# A nanobody against Nostoc 2-C-methyl-D-erythritol 2,4-cyclodiphosphate synthase

A tryptophan stands out on a largely helical face of 2-C-methyl-D-erythritol 2,4-cyclodiphosphate synthase from Nostoc sp., the target of this 118-residue nanobody. All structures and outcomes here are computational predictions, and none comes from an assay.

Target sequence: MTMSIRIGNGYDIHRLVSDRALILGGVHIPHELGLLGHSDADVLTHAIMDAMLGALSLGDIGHYFPPTDPQWAGADSLVLLSQVNELIRTQGWRIGNIDSVVVAERPKLKPHIKTMRDKLADILQLEPNQIGVKATTNEKLGPVGREEGICAYAVVLLVSSDEIS

Starting nanobody: QVQLVESGGGLVQPGGSLRLSCAASGFGFRDYFLIWVRQAPGKGPEWIAYITKSGVIFRDDSTKGRFTISRDNAKNTLYLQMTSLKPEDTALYYCARFILLPRLKLYRGPGTQVTVSS

Numbering is sequential along each chain, without an antibody scheme, making that tryptophan target Trp72. Substitutions are always in the binder, and each round starts from the parent, the best design so far.

## CDR1 and the central helix

Round 1 makes Phe33Val, replacing a ring that rests against target Val79, Ser82 and Gln83. The variant is predicted to bind more tightly and becomes the parent. Val33 only grazes those residues, while binder Phe58 gains target Leu78 and binder Leu106 loses its packing against target Gln71. Less bulk may let the binder settle differently against the helix.

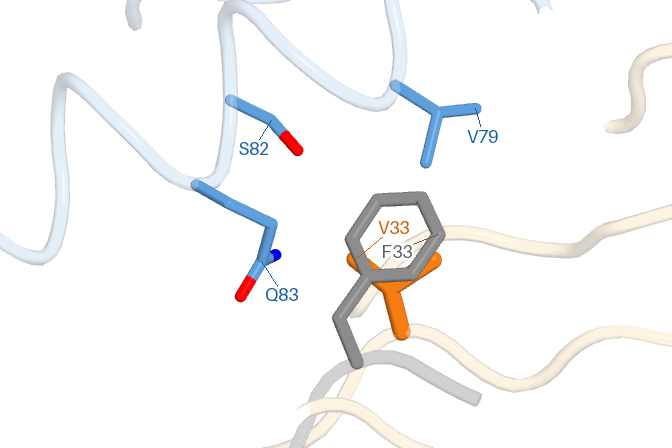
Phe33Val beside target Val79, Ser82 and Gln83, with the old side chain gray, the new one orange and target residues blue. Only one of the repeated predictions is pictured each time, with dashes for its possible hydrogen bonds; the text goes by what most predictions agree on, which may be fewer bonds.

## Around target Glu86

Round 2 tries Lys53His in CDR2, where the lysine forms a salt bridge with target Glu86. The substitution is predicted to weaken binding greatly. No reliable pose emerges, but a shorter, mostly neutral histidine would struggle to keep the bridge.

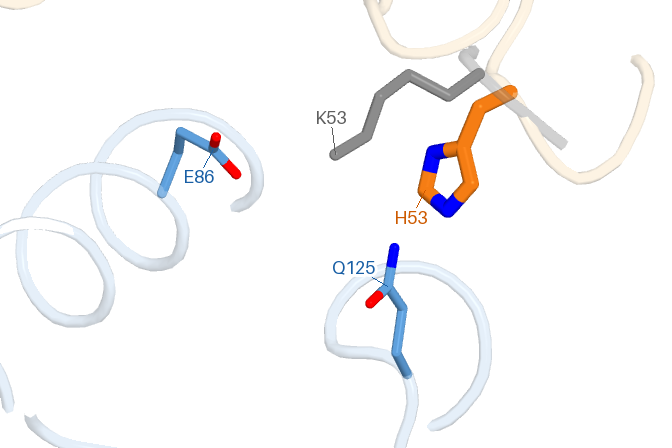
Lys53His with target Glu86 and Gln125.

Round 3 replaces the same bridging lysine through Lys53Tyr. Probably, this leaves the binder holding far less tightly. The model again cannot place it with confidence, and the missing positive charge is a plausible common cause.

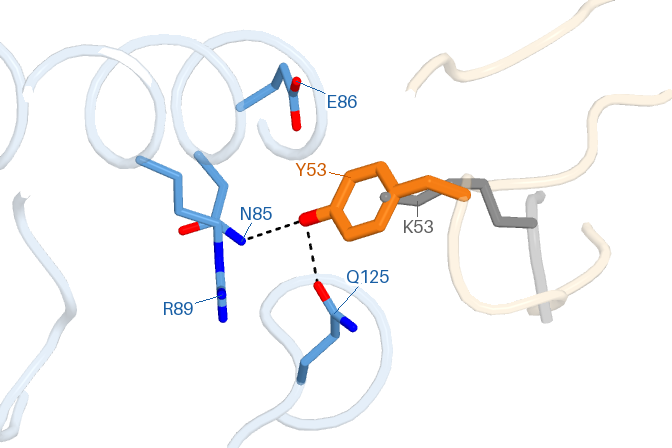
Lys53Tyr with target Asn85, Glu86, Arg89 and Gln125.

Round 4 combines Lys53Asn/Phe98Ser/Leu100Thr. Lys53 and Leu100 meet target Glu86, and Phe98 lies against target Trp72, Val79, Leu80 and Gln83. Set against the parent, predicted binding is far worse. There is no dependable pose, and the loss of charge cannot be separated from the loss of hydrophobic surface.

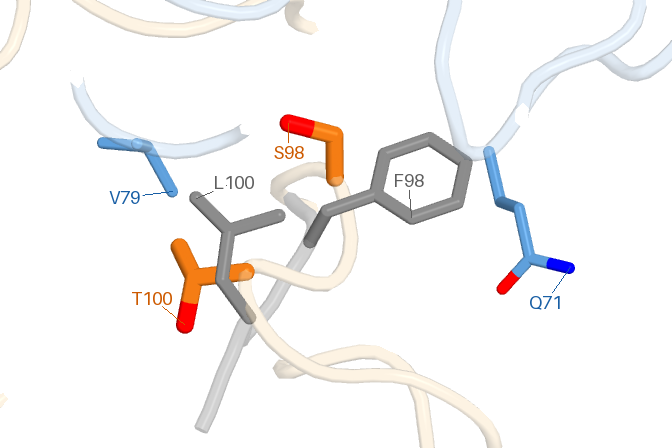
Phe98Ser and Leu100Thr with target Gln71 and Val79.

## CDR3 near target Tyr64 and Trp72

Round 5 makes Val33Leu/Leu100Ile/Leu106Met. Val33 skims the central helix, Leu100 touches target Glu86, and Leu106 contacts target Trp72 and makes a backbone hydrogen bond to target Gln71. The set is likely beneficial for binding and is carried forward.

Leu33 now meets target Val79, and Ile100 sits among target Tyr64, Gln83, Val84 and Leu87, although Met106 only brushes the old partners of Leu106. Binder Val56, Leu101 and Leu104 gain target Asp122, Leu87 and Trp72, respectively. The more hydrophobic setting of position 100 could explain the gain, but no substitution is isolated.

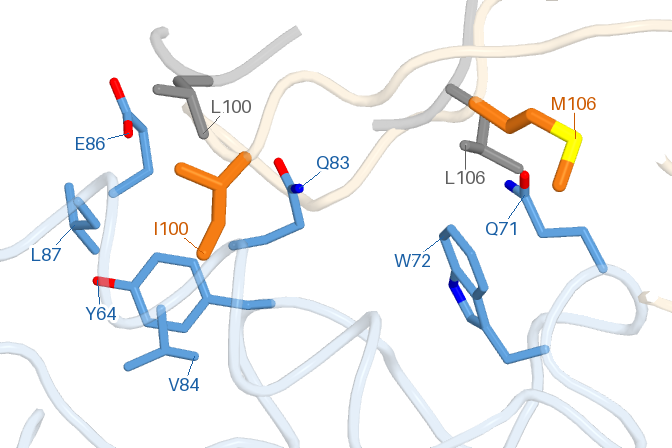
Leu100Ile and Leu106Met with target Tyr64, Gln71, Trp72, Gln83, Val84, Glu86 and Leu87.

Round 6 reverses a charge with Lys105Glu, at a residue in faint contact with target Trp72. The variant is modelled as binding less tightly. Glu105 stays peripheral and binder Arg103 gains a salt bridge to target Asp69, but binder Leu33, Ile100 and Leu101 lose target Val79, Gln83 and Leu87, respectively. The lost packing seems to outweigh the new bridge.

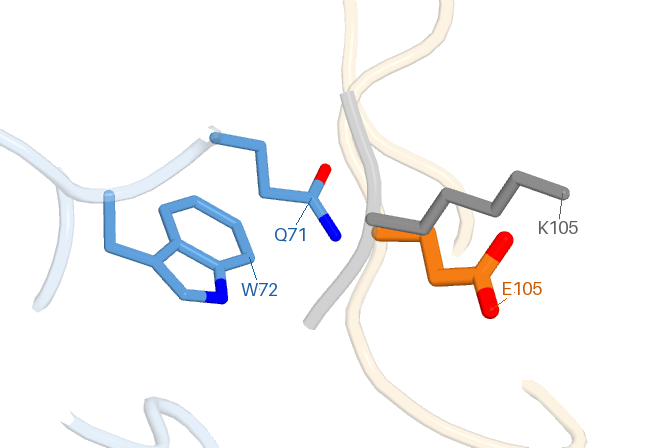
Lys105Glu with target Gln71 and Trp72.

Round 7 makes Pro102Glu, where the proline lightly touches target His63 and Tyr64. This is predicted to strengthen binding slightly, and the variant becomes the parent. Glu102 makes a backbone hydrogen bond to target His63, while binder Leu101 loses target Leu87. The benefit may come from freeing the backbone from the proline ring more than from adding charge.

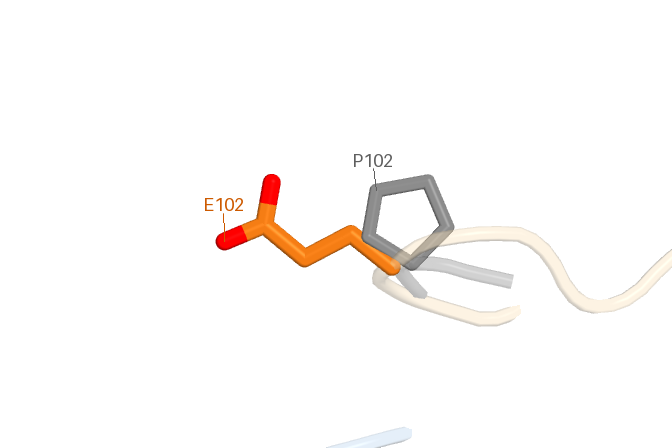
Pro102Glu, with no target residue near enough to draw.

## CDR2 near target Asp76 and Asp122

Round 8 combines Tyr50Arg/Val56Lys/Phe98Trp. Tyr50 hydrogen-bonds to target Asp76 and touches target Val79, Val56 now only grazes target Asp122, and Phe98 covers target Trp72, Val79 and Gln83. The binder is probably left much weaker. No trustworthy pose shows why, though a lost tyrosine hydrogen bond and crowding at position 98 are both candidates.

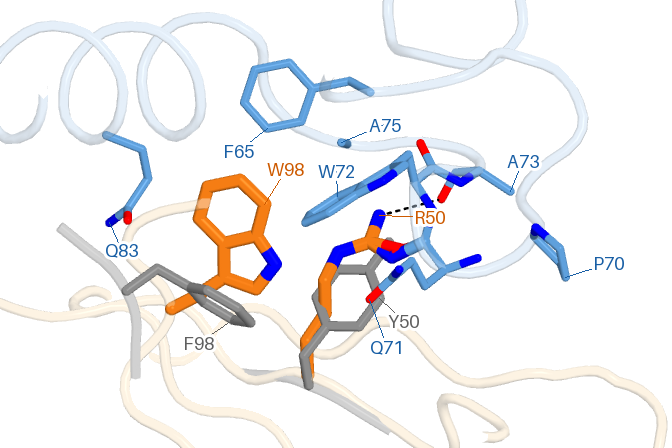
Tyr50Arg and Phe98Trp with target residues including Phe65, Trp72, Ala75 and Gln83.

Round 9 changes only the valine near target Asp122, with Val56Arg. Its computed binding is worse than the parent's. Arg56 forms a salt bridge with that aspartate, binder Asp61 hydrogen-bonds to target His28, and binder Ile100 trades target Gln83 for Phe65. Satisfying a charge at the edge may disturb the central fit.

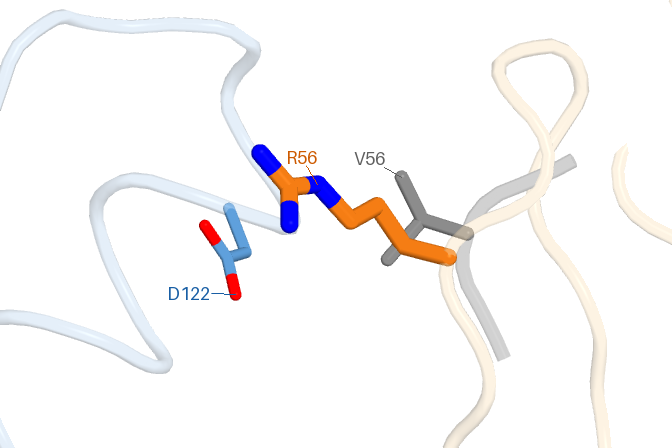
Val56Arg with target Asp122.

## The CDR3 core and its neighbouring loops

Round 10 makes Arg30Ser/Phe98Leu/Ile100Met. Arg30 has no lasting target contact, Phe98 meets target Trp72, Val79 and Gln83, and Ile100 meets target Tyr64, Gln83 and Leu87. The set is likely neutral for binding, so the parent stays. Leu98 loses target Val79, Met100 adds target Val84, and binder Asp61 bonds to target His28, changes that may offset one another.

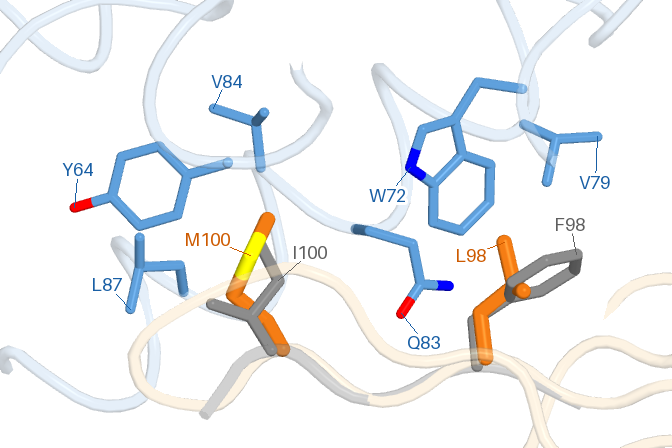
Phe98Leu and Ile100Met with target Tyr64, Trp72, Val79, Gln83, Val84 and Leu87.

Round 11 tries Gly28Thr, at a CDR1 position with no regular partner on the target. The variant is expected to bind about as tightly and is not kept. Thr28 finds no partner either, which fits the lack of effect.

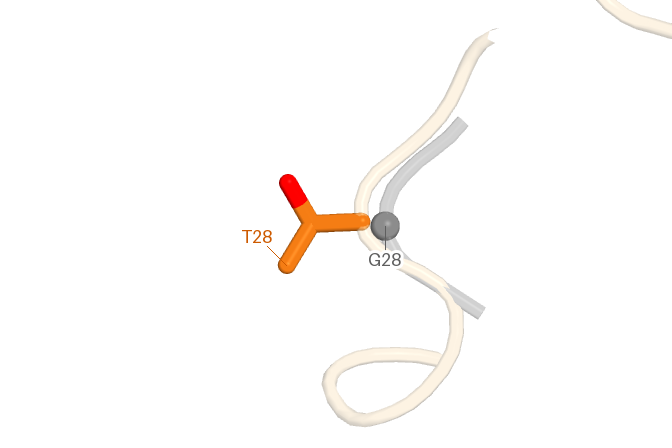
Gly28Thr, with no target residue in drawing range.

Round 12 makes Leu34Met/Phe98Leu/Ile100Met, joining the CDR3 pair from round 10 to a change at a leucine without stable target contact. The combination is predicted to weaken binding. Met34 stays off the target and the pair has the same partners as in round 10, so the contacts do not explain the difference.

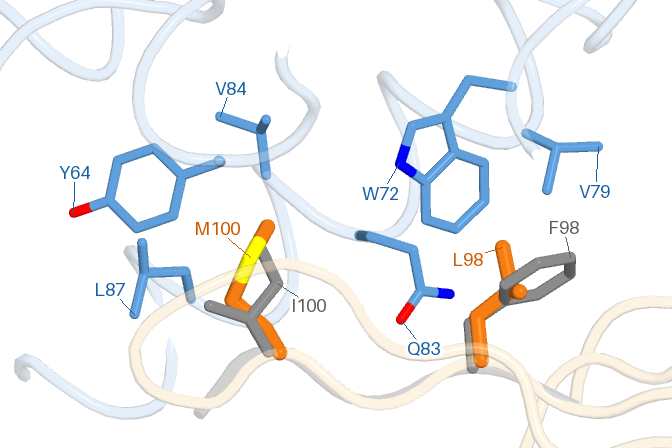
Phe98Leu and Ile100Met among target Tyr64, Trp72, Val79, Gln83, Val84 and Leu87.

Round 13 combines Val56Arg/Phe58Tyr/Phe98Leu. Val56 skirts target Asp122, Phe58 lies on target Leu78, Asp122 and Ile123, and Phe98 spans target Trp72, Val79 and Gln83. Probably, this leaves binding looser. Arg56 forms its salt bridge and Tyr58 hydrogen-bonds to the same aspartate, but Tyr58 loses target Leu78 and Leu98 loses target Val79. The polar bonds and some added framework packing apparently do not compensate.

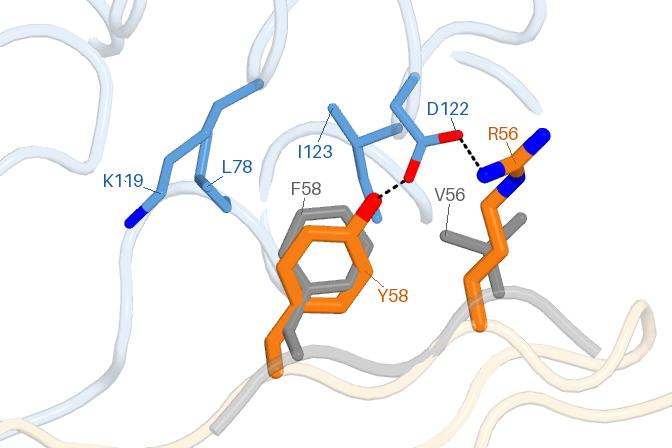
Phe58Tyr and Val56Arg with target Leu78, Lys119, Asp122 and Ile123.

Round 14 makes Val56Arg/Phe98Leu/Glu102Asp, repeating two of those substitutions and shortening the residue whose backbone bonds to target His63. Against the parent, modelled binding is judged worse. The Arg56 bridge appears again, but the His63 bond disappears, as does the bond from binder Tyr50 to target Asp76. Arg56 has now accompanied a predicted loss three times, although the other substitutions may contribute here.

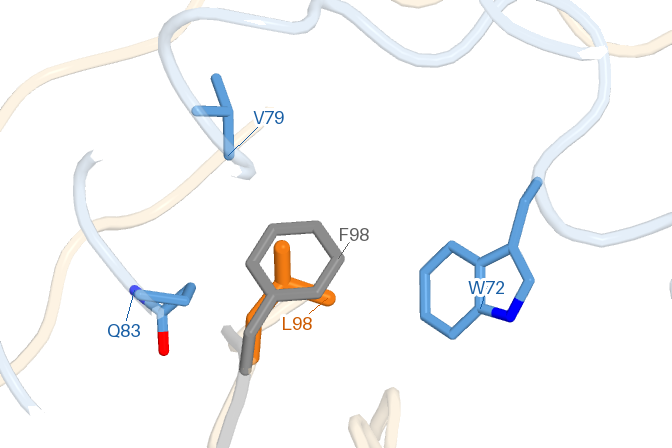
Phe98Leu with target Trp72, Val79 and Gln83.

## CDR3 from target Trp72 to Leu87

Round 15 tries Met106Asn, where the methionine rests on target Trp72 in the current parent. This is likely very detrimental to binding. The pose becomes uncertain, and a short polar amide is presumably a poor replacement for a flexible hydrophobic chain beside the indole.

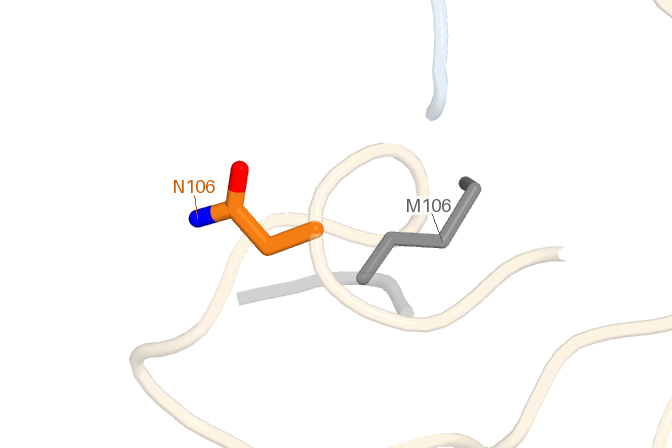
Met106Asn, with no target residue close enough to show.

Round 16 makes Phe98Lys/Ile99His/Ile100Met. Phe98 and Ile100 cover the target from Trp72 and Val79 to Tyr64 and Leu87, while Ile99 just reaches target Gln83. The variant is predicted to bind far less tightly and has no convincing pose. Met100 appeared in the neutral set of round 10, so suspicion falls on the other two, particularly a charge in the hydrophobic site at 98.

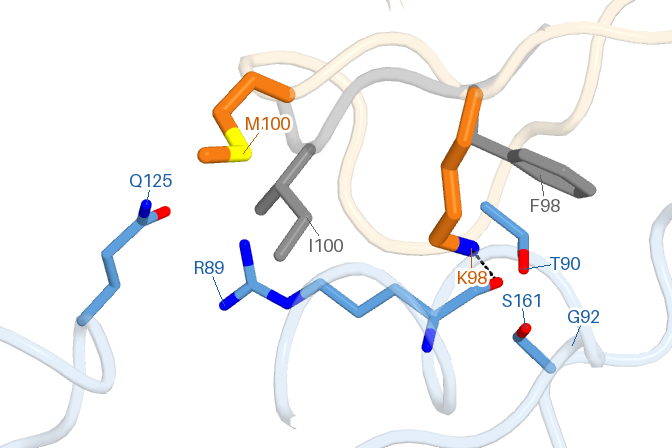
Phe98Lys and Ile100Met with target Arg89, Thr90, Gly92, Gln125 and Ser161.

Round 17 removes a single carbon with Ile100Val, at the contact with target Tyr64, Gln83 and Leu87. The computation predicts much weaker binding. Val100 merely skims target Gln83, Glu86 and Thr90, and the polar links from binder Tyr50, Lys53 and Glu102 all vanish. The reach of this side chain appears to help seat the whole binder.

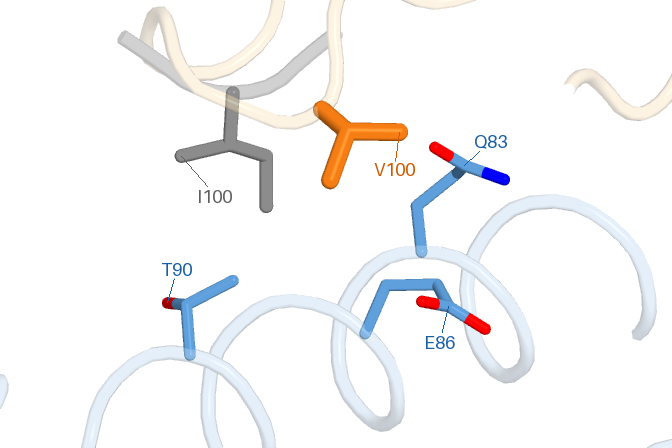
Ile100Val with target Gln83, Glu86 and Thr90.

Round 18 combines Lys53Arg/Glu102Thr/Leu104His. Lys53 pairs with target Glu86, and Glu102 bonds to target His63. Leu104 shares a backbone-to-backbone hydrogen bond with target Tyr64 and touches target Trp72 and Gln83. The binder probably ends up holding far less tightly. The pose shifts, Thr102 and His104 make no persistent contact, and Arg53 touches target Glu86 without a salt bridge. Keeping the positive charge seems insufficient when these CDR3 contacts also change.

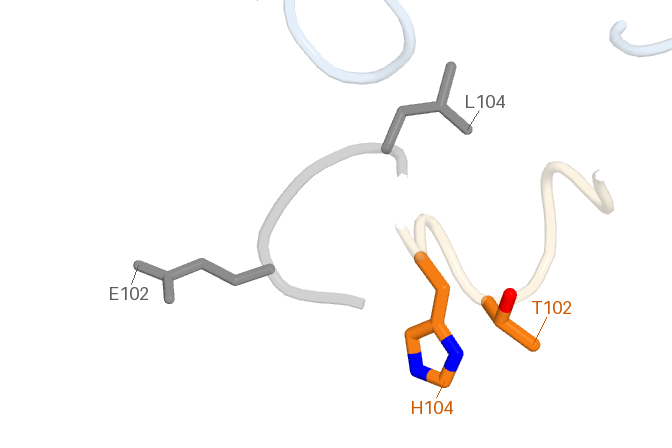
Leu104His and Glu102Thr, with no target residue near enough to appear.

Round 19 makes Ile99Ser, at a residue in marginal contact with target Gln83. Its predicted binding is judged worse than the parent's. Ser99 is equally marginal. Binder Ile100 gains a backbone hydrogen bond to target Gln83, but binder Trp47, Glu102 and Arg103 lose their links to target Asp76, His63 and Pro66, respectively. Ile99 may support the shape of the loop.

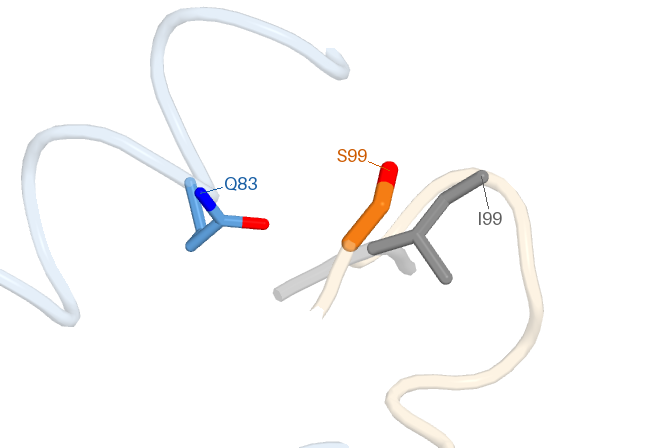
Ile99Ser with target Gln83.

## The whole interface

The best design is the round 7 variant, which carries Phe33Leu/Leu100Ile/Pro102Glu/Leu106Met relative to the start. It is predicted to bind far better than the starting nanobody, with moderate confidence in the modelled interface.

Final nanobody: QVQLVESGGGLVQPGGSLRLSCAASGFGFRDYLLIWVRQAPGKGPEWIAYITKSGVIFRDDSTKGRFTISRDNAKNTLYLQMTSLKPEDTALYYCARFIILERLKMYRGPGTQVTVSS

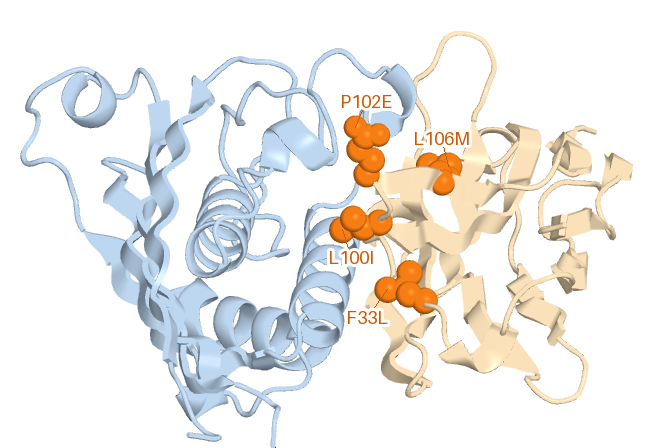
The final complex, with the target pale blue, the binder pale orange and side chains that differ from the start as orange spheres.

The predictions favor a hydrophobic binder surface over target Trp72 and the helix from Leu78 to Leu87, supplied by binder Leu33, Trp47, Phe58, Phe98, Ile100, Leu104 and Met106. Position 33 does better with an aliphatic residue than with phenylalanine. Position 100 needs more reach than valine offers, and 106 should stay nonpolar. Leucine at 98 with methionine at 100 is tolerated in one combination, without gain.

Around that core, they favor binder Tyr50 bonded to target Asp76, binder Lys53 paired with target Glu86, and a CDR3 backbone that meets target His63 and Tyr64 at positions 102 and 104. They disfavor glutamate at 105, serine at 99 and the tested combinations with polar residues at 98. They also disfavor arginine at 56, where a new salt bridge at the rim comes with weaker predicted binding overall.